The target is a proteasome beta subunit from a flowering plant of the Pentapetalae. The site centres on a loop running from Trp77 to Ala83, together with nearby helical residues such as Phe90 and a separate loop carrying Glu116.

Target sequence: MESVDDFRRMTKLRECVFGLVGDGFVIAAADASPGYNFTGDNTTEDKITVLDSHKLVAAVGFPADRHKIMHSIEDNWDGITWATESTANFIRAKLNNALNNGEVERLSMLVAGYDEVEGPSLYHIDGNASMKKVEKGVFDGNGCYYNLRMVNNRYDRRMSLEDAIRLVDDCMAELKSRRVMKTPYYGVKIVDKDGVRVHIPVQNCVIRSSR

The binder is an antibody Fv, with residues numbered sequentially along each chain.

Starting design: VH: QVQLQESGAELVRPGASVKLSCKASGYTFTRYLMNWVKQRPGQGLEWIGNILHSNGNTNYNQKFKDKATLTVDKSSNTAYIQLSSPTSEDSAVYYCTRQYDPDEYWGQGTTLTVSA VL: DIQLTQSPALMSASPGEKVTMTCSASSSVFSMYWYQQKPRSSPKPWIYLTSNLKSGVPARFSGSGSGTSYSLTISSMEAEDAATYYCQQSKKRRRTFGGGTKLELK

Predicted starting complex, target first:
């Protein structure tokens, strides 16, 4: 199982996922790198999957593990009948089973949603399939400690959505400036009472200008 | 205060089409599936099908595909099941139910009797 | 569609006895749901996602299982527990119910 090649593959995963819970909303952000298996410099991947009108899942880890688990979730998805917490439990059970069977080695996930009764909620499922409800924010992936200070200093439970998006953009910009992410591009999605929508980061628009 | 209010008991002759209703209140109707379940006297539960209020898309148990037609009236937040050419085999209690774990609600049931 | 077989179809228990009933699926399922039904009443959701009790369900009830084998257990029978219990699974928005287990007070 272990080999000398495993040690020499200590190339850090240059991927990150970030979630933030606000008053009436949840924001999920993730870098757009397809991981160490991609073959093109301009290739990007949307790591924030819309499960239904009011639920999102985002993942960080080995690309093969991400794709395998997301495929399994989609094949067995019946989540229009599940609230966000039940959805998170379903995903945790899928990850746990795959870990125990040796089908997945390294993957952690965020599950975000908005329910009429519970309101906004965010769940973190770590690489051991341990699930935790997130009250403020969570980061997973390489270099996430750079964001903890910024969030601790600026987070307010009553902050506007616009201020929360700015905080997310600033966190991702910090990771870019520190060369944590392999690509300058990242995705942002928001879920609130009206459902899921995409936020297009200003960096992506400016950087993608073509001549 | 989610409520699913079903129509009252029906007595019909064989072959006379019948339409049962389920009026929903206390939640956002367009977000959820409405399921219909049949239970004959002294028998178990059978899933008939479901309908999504927002777009009218349906899924049917193959057993009921030629028997039942599910529809919705969005303006009144009411789901319907229409039974074609009823026979004595269609005499049962018909439930509407909305599942969204952990929350699941059932109507009180509508008794349909098909007799000559 | 997946077939669910409940066993036994009928059983009796005295107050205080441990009760276990089973639900067997024709192929592997993710989770199992359980409903309690008393005469002249609609089914009541009882256990969701295999092991989670609905609000108001007494703690003496529990659910367990995985794959094709699931069970509902009452740690100590009480008179009010006499009812018919149905299992149910859902896959791709299609539902299947078991035939039911009728539990009677001995």
């Amino acid at each position: 199982m272990e080999s000398v090649d495993d040690f020499r593959r200590m190339t850090k995963l240059r991927e990150c996922v970030f979630g933030l819970v606000g008053d009436g909303f949840v924001i999920a952000a993730a870098d757009a790198s397809p991981g160490y298996n991609f073959t093109g410099d301009n290739t990007t991947e949307d790591k924030i999957t819309v499960l239904d009108s009011h639920k999102l899942v985002a993942a960080v880890g080995f690309p093969a593990d991400r794709h395998k688990i997301m495929h399994s979730i989609e094949d067995n998805w019946d989540g229009i009948t599940w609230a966000t917490e039940s959805t998170a439990n379903f995903i945790r059970a899928k990850l746990n089973n795959a870990l125990n069977n040796g089908e997945v080695e390294r993957l952690s996930m965020l599950v975000a949603g908005y329910d009429e009764v519970e309101g906004p909620s965010l769940y973190h499922i770590d690489g051991n399939a341990s699930m935790k409800k997130v009250e403020k924010g969570v980061f997973d992936g390489n270099g996430c400690y750079y964001n903890l200070r910024m969030v601790n200093n600026r987070y307010d439970r009553r902050m506007s959505l616009e201020d929360a998006i700015r905080l997310v953009d600033d966190c991702m910009a910090e990771l870019k400036s520190r060369r944590v992410m392999k690509t300058p591009y990242y995705g942002v999605k928001i879920v609130d009472k009206d459902g899921v929508r995409v936020h297009i980061p200003v960096q992506n628009c400016v950087i993608r200008s073509s001549r | 205060q989610v409520q699913l209010q079903e129509s009252g008991a029906e007595l019909v002759r064989p072959g006379a089409s019948v339409k049962l209703s389920c009026k929903a209140s206390g939640y956002t109707f367009t977000r959820y599936l409405m399921n219909w379940v049949k239970q004959r006297p002294g028998q178990g539960l059978e899933w008939i099908g479901n309908i999504l209020h927002s777009n009218g898309n349906t899924n049917y148990n193959q057993k009921f595909k030629d028997k039942a037609t599910l529809t919705v009236d969005k303006s009144s937040n009411t789901a319907y099941i229409q039974l074609s050419s009823p026979t004595s085999e269609d005499s049962a209690v018909y439930y509407c139910t909305r599942q969204y774990d952990p929350d699941e609600y059932w109507g009180q049931g509508t008794t349909l009797t098909v007799s000559a | 569609d997946i077939q669910l077989t409940q066993s036994p179809a009928l059983m009796s228990a005295s107050p205080g006895e441990k009760v276990t009933m089973t639900c067997s699926a024709s192929s592997s399922v993710f989770s199992m749901y359980w409903y309690q039904q008393k005469p002249r009443s609609s089914p009541k959701p009882w256990i969701y996602l295999t092991s989670n009790l609905k609000s108001g369900v007494p703690a003496r009830f529990s659910g367990s299982g995985s794959g094709t084998s699931y069970s509902l257990t009452i740690s100590s029978m009480e008179a009010e527990d006499a009812a018919t219990y149905y299992c149910q699974q859902s896959k791709k928005r299609r539902r299947t119910f078991g035939g039911g287990t009728k539990l009677e007070l001995k």

Every structure and outcome here is computed, with nothing measured in a lab.

The first candidate is light-chain F30T, which basically pushes predicted binding downward. Phe30 rests against the target's Phe90 and Ala93, whereas threonine reaches only Phe90. The smaller side chain probably covers too little of this hydrophobic patch.

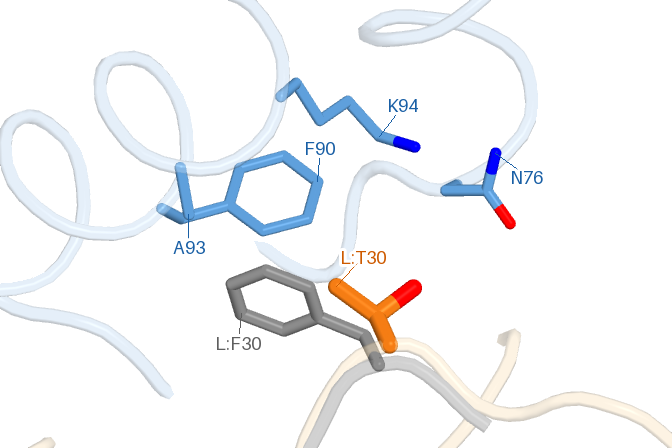
Light-chain F30T beside the target's Phe90 and Ala93, with the old side chain gray, the new one orange and target residues blue. These views use one predicted model apiece and draw its polar contacts as dashes; only those that persist from model to model count as bonds in the text.

The heavy-chain T28A variant, modelled with the target, is seemingly a weaker binder. Thr28 hydrogen-bonds to the target's Glu116 through both backbone and side chain. Alanine keeps only the backbone bond, so the missing hydroxyl is the likely cost.

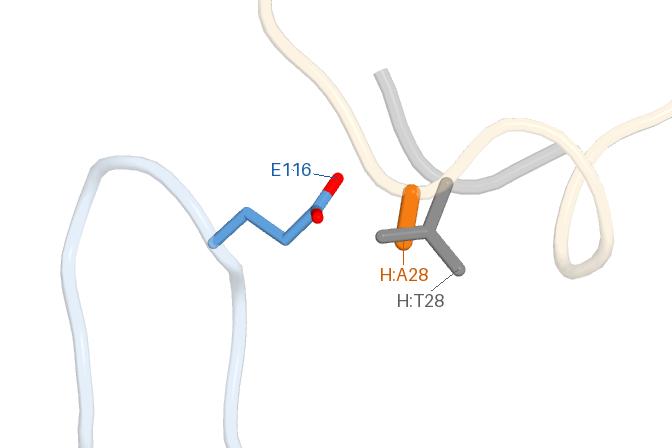
Heavy-chain T28A beside the target's Glu116.

The sequence containing heavy-chain Y100W and light-chain S90G is predicted to bind far more loosely. Tyr100 lies along the target's Ile80 to Ala83 and hydrogen-bonds to Asp115 and the Trp82 backbone, while Ser90 bonds to the target's Asp78. Both hydroxyls disappear, but the candidate cannot be placed reliably and neither change can be blamed alone.

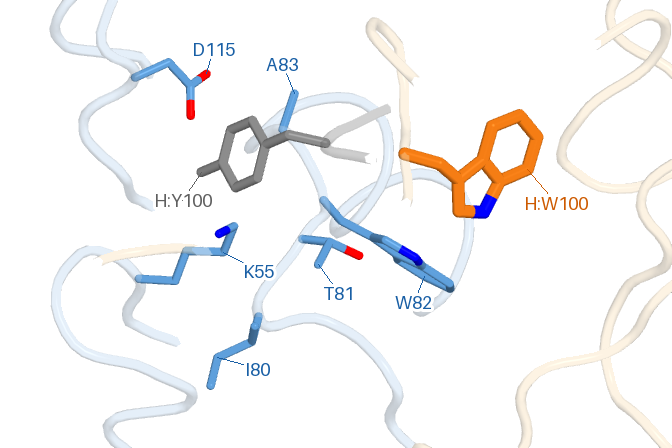
Heavy-chain Y100W with the target's Ile80 to Ala83, Lys55 and Asp115.

Judged against the working design, still the starting sequence, light-chain R95Q has a much looser predicted hold. Arg95 only grazes the target's Thr81, and the variant settles into no dependable arrangement. So faint a contact does not explain the loss.

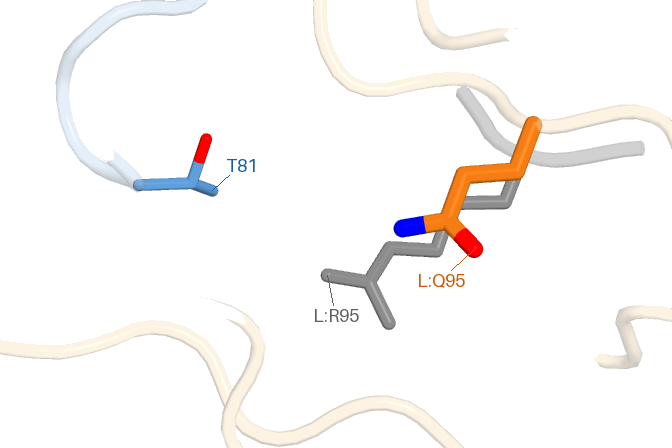
Light-chain R95Q near the target's Thr81.

The computed outcome of light-chain F30R is a large loss of binding. A flexible, charged side chain replaces the ring that meets the target's Phe90 and Ala93, and no trustworthy complex emerges. As with threonine, the inference is that this patch prefers a broad nonpolar partner.

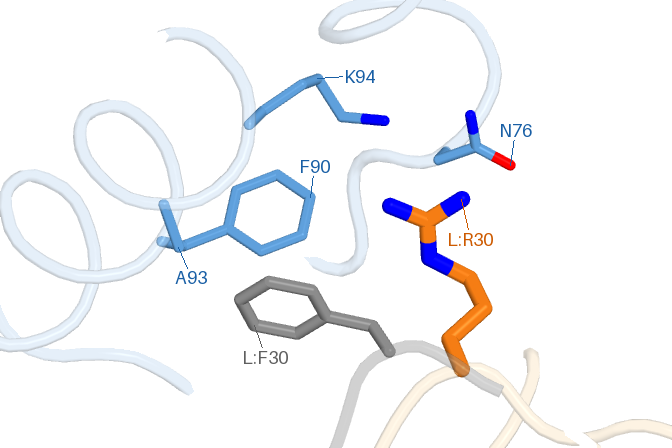
Light-chain F30R by the target's Asn76, Phe90, Ala93 and Lys94.

With light-chain K54Q and R93Y together, predicted affinity is improved. Neither residue at position 54 contacts the target consistently. Tyr93 keeps arginine's backbone hydrogen bond to the target's Asp78 and adds packing against Asp78 and Ile80. Light-chain Arg95 also gains a salt bridge to Asp78, while light-chain Tyr33 loses its bond to the target's Trp82. The ring offers a plausible explanation, though the changes are not tested separately. Both enter the working design.

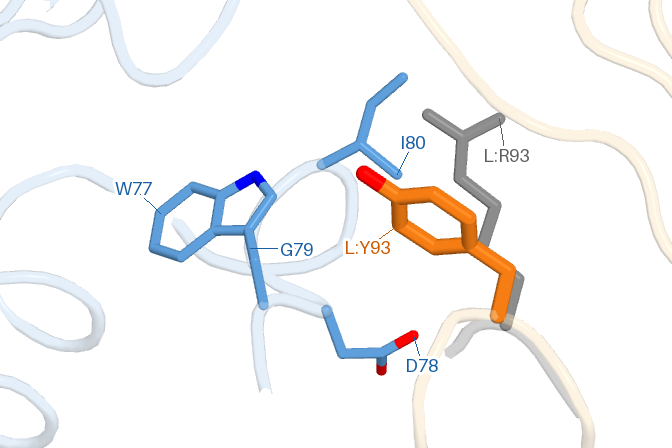
Light-chain R93Y against the target's Trp77 to Ile80.

Combining heavy-chain R31K with light-chain F30G sends predicted binding sharply downward. Arg31 leans on the target's His54 and Glu116 and hydrogen-bonds to its Tyr114 backbone. Lysine has less hydrogen-bonding capacity, and glycine offers the target's Phe90 and Ala93 no side chain. The binder's placement becomes uncertain, and either change could be responsible.

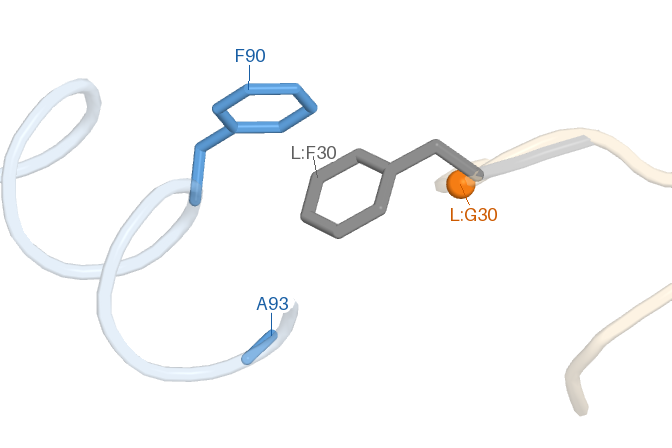
Light-chain F30G, laid onto the earlier design's pose, with the target's Phe90 and Ala93.

Modelled in complex, the light-chain S31L variant appears to be a stronger binder. Serine makes no lasting contact, but leucine nestles against the target's Trp82 and Phe90, probably burying more of their rings. Light-chain Phe30 now reaches the target's Lys94, light-chain Tyr33 regains its Trp82 bond, and the heavy-chain Asp101 backbone bonds to the target's Ser86. Heavy-chain Tyr100 gives up its bond to the Trp82 backbone. Leu31 is carried forward.

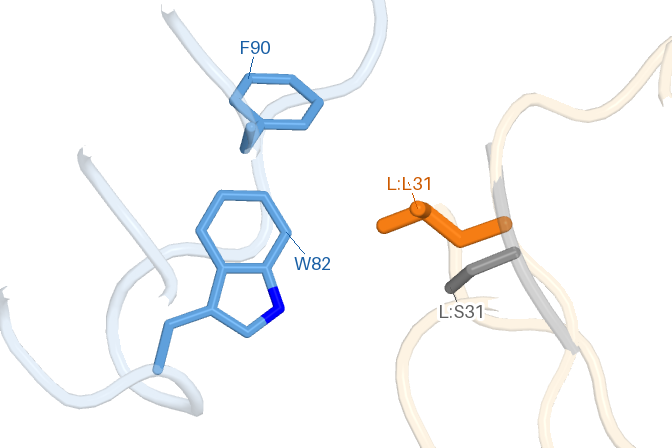
Light-chain S31L with the target's Trp82 and Phe90.

The sequence containing heavy-chain P102H is expected to bind more tightly. Proline only brushes the target's Ala83 and Ser86, while histidine sits against Trp82 and Ser86. The binder also shifts. In the heavy chain, Thr28 loses its bonds to the target's Glu116 and Arg31 its bond to Tyr114, but Phe29 now meets Glu116 and Val117, and the Thr30 backbone bonds to Glu116. The gain may reflect both the new ring and this repositioning. His102 joins the working design.

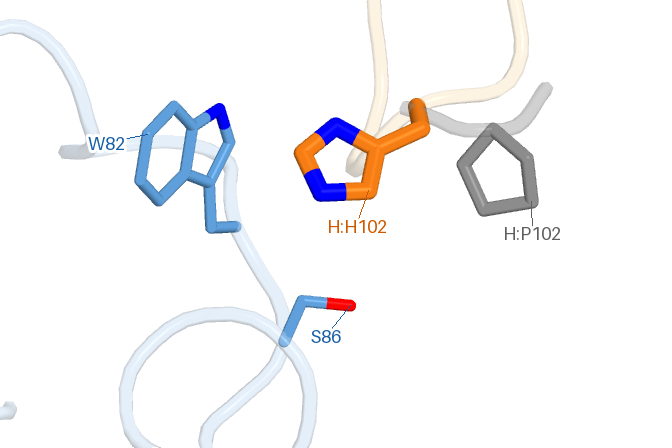
Heavy-chain P102H near the target's Trp82 and Ser86, with the old binder laid onto the new pose.

Compared with that design, light-chain Y93E has a looser modelled hold. Tyr93 now spreads across the target's Trp77, Asp78 and Ile80, with hydrogen bonds to Asp78 and the Gly79 and Ile80 backbone. Glutamate retains only the Ile80 packing. It lacks the ring's surface, and its charge may be unwelcome beside Asp78.

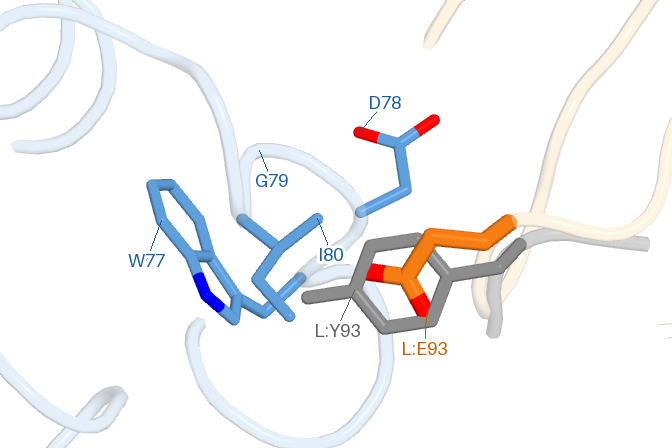
Light-chain Y93E with the target's Trp77 to Ile80.

The predicted result of heavy-chain L52I is a large loss of binding. Leucine sits snugly on the target's Ile80, which isoleucine scarcely reaches. Heavy-chain Arg31 recovers its Tyr114 bond but leaves Ile80, heavy-chain Leu33 leaves the target's Thr81, and light-chain Phe30 leaves its Asn76. Leucine and isoleucine are isomers, so the position of the branch probably matters.

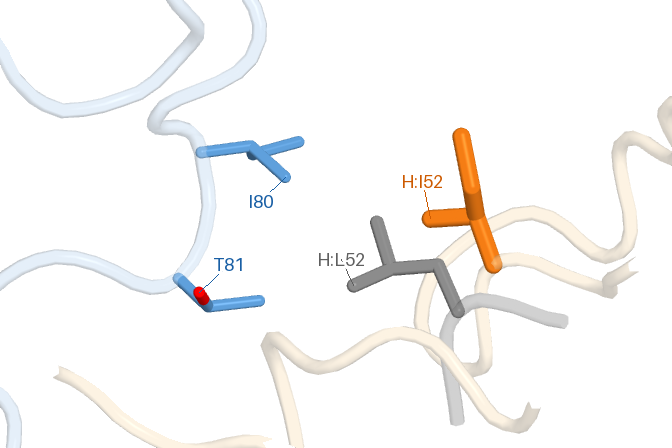
Heavy-chain L52I beside the target's Ile80 and Thr81.

For heavy-chain H102V, computed affinity is badly compromised. Valine hardly meets the target's Trp82 and Ser86, where histidine fits closely. Heavy-chain Arg31 and Leu52 also lose the target's Ile80, and light-chain Phe30 its Asp78, although the light-chain Lys91 backbone gains a bond there. Like proline, valine seems too short for this spot.

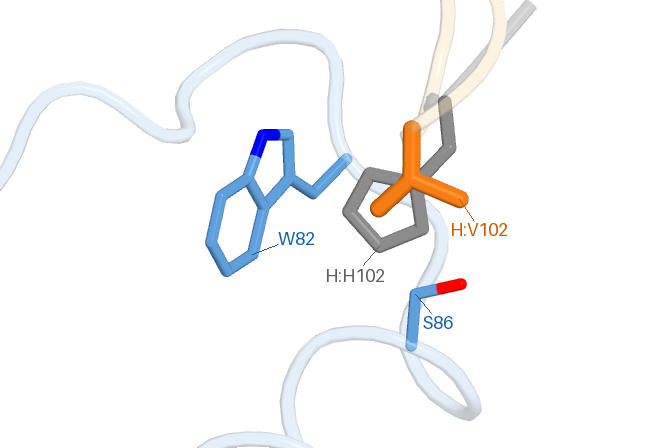
Heavy-chain H102V with the target's Trp82 and Ser86.

Light-chain L31M moves predicted binding downward. Leucine presses against the target's Asp78, Trp82 and Phe90, but methionine holds no stable contact. Neighbouring Phe30 loses the target's Asn76 and Asp78, and heavy-chain Arg31 loses Ile80, though heavy-chain Tyr100 picks up Thr81. Hydrophobicity alone seems insufficient, and leucine's compact branch may seat better than a flexible chain.

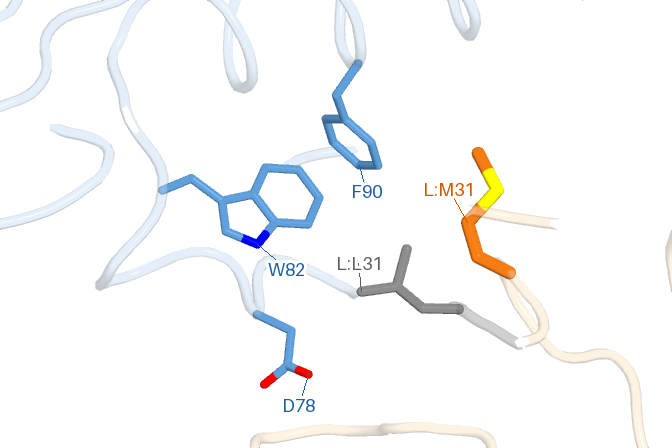
Light-chain L31M among the target's Asp78, Trp82 and Phe90.

The variant with light-chain S90N and R94G looks weaker in the modelled complex. Asparagine fails to reproduce Ser90's hydrogen bond to the target's Asp78, and glycine drops Arg94's marginal contact with it. Light-chain Phe30 and Leu31 also slip off Asp78, and heavy-chain Leu52 off the target's Ile80. A poorer fit around Asp78 is a likely cause, but the two changes cannot be disentangled.

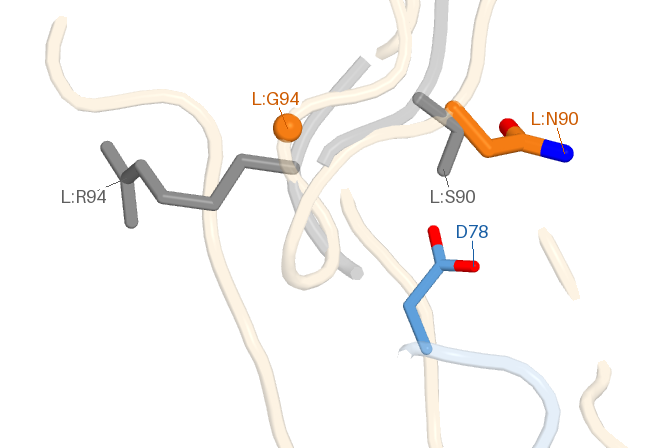
Light-chain S90N and R94G near the target's Asp78.

The sequence containing light-chain R94P is predicted to bind much more loosely. Arg94's fleeting contact with the target's Asp78, which proline lacks, explains little. Light-chain Lys91 and Arg95 gain salt bridges to the target's Asp75 and Asp78 respectively, yet light-chain Phe30 and Leu31 lose Asp78 and heavy-chain Arg31 loses Ile80. Proline, like glycine, may alter the loop's shape, and both remove a positive charge.

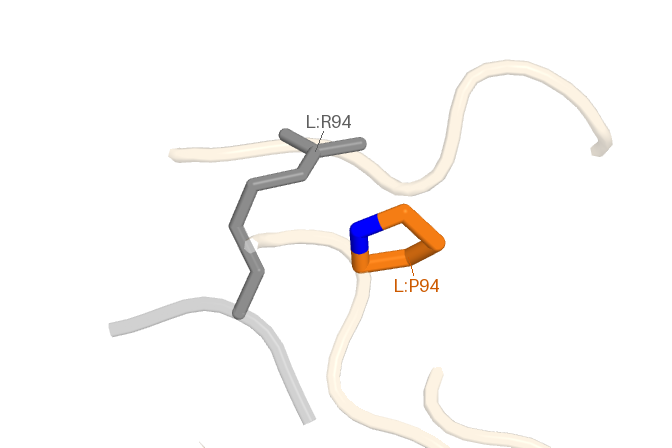
Light-chain R94P, with no target residue close enough to be drawn.

The best design overall carries light-chain S31L, K54Q and R93Y with heavy-chain P102H. It is predicted to bind far better than the start, and its interface is modelled with confidence.

Final design: VH: QVQLQESGAELVRPGASVKLSCKASGYTFTRYLMNWVKQRPGQGLEWIGNILHSNGNTNYNQKFKDKATLTVDKSSNTAYIQLSSPTSEDSAVYYCTRQYDHDEYWGQGTTLTVSA VL: DIQLTQSPALMSASPGEKVTMTCSASSSVFLMYWYQQKPRSSPKPWIYLTSNLQSGVPARFSGSGSGTSYSLTISSMEAEDAATYYCQQSKKYRRTFGGGTKLELK

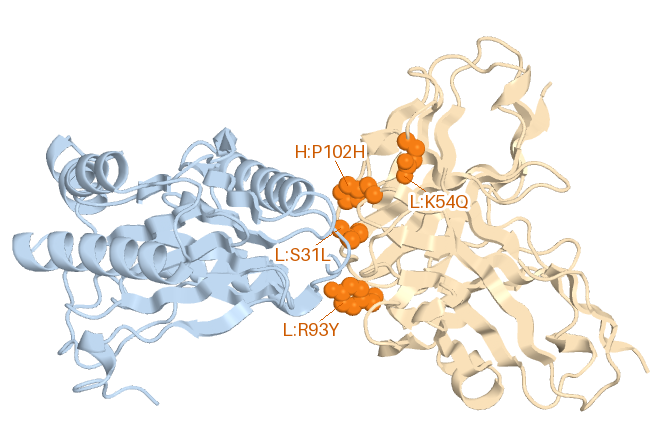
The final complex, with the target pale blue, the binder pale orange and side chains that differ from the start as orange spheres.

The predictions favor close, well-shaped packing on the target's Trp77 to Ala83 loop and on Phe90. In the light chain, that means an aromatic ring at position 30 for Phe90, leucine at 31 against Trp82 and Phe90, and tyrosine at 93 along Trp77 to Ile80. In the heavy chain, it means leucine at 52 on Ile80 and histidine at 102 against Trp82 and Ser86.

Hydrogen bonds complete the modelled interface. Light-chain Ser90 and the backbone of Lys92 and Tyr93 engage the target's Asp78. Heavy-chain Asp101 bonds to its Thr81, Ala83 and Ser86, while heavy-chain Thr30 and Arg31 hold its Glu116.

The predictions disfavor small or charged replacements for light-chain Phe30, an acid at light-chain 93, and short side chains at heavy-chain 102. They also caution against swapping either interface leucine tested for a similar hydrophobic residue, and against replacing light-chain Arg94 or Arg95 merely because their direct contacts look slight.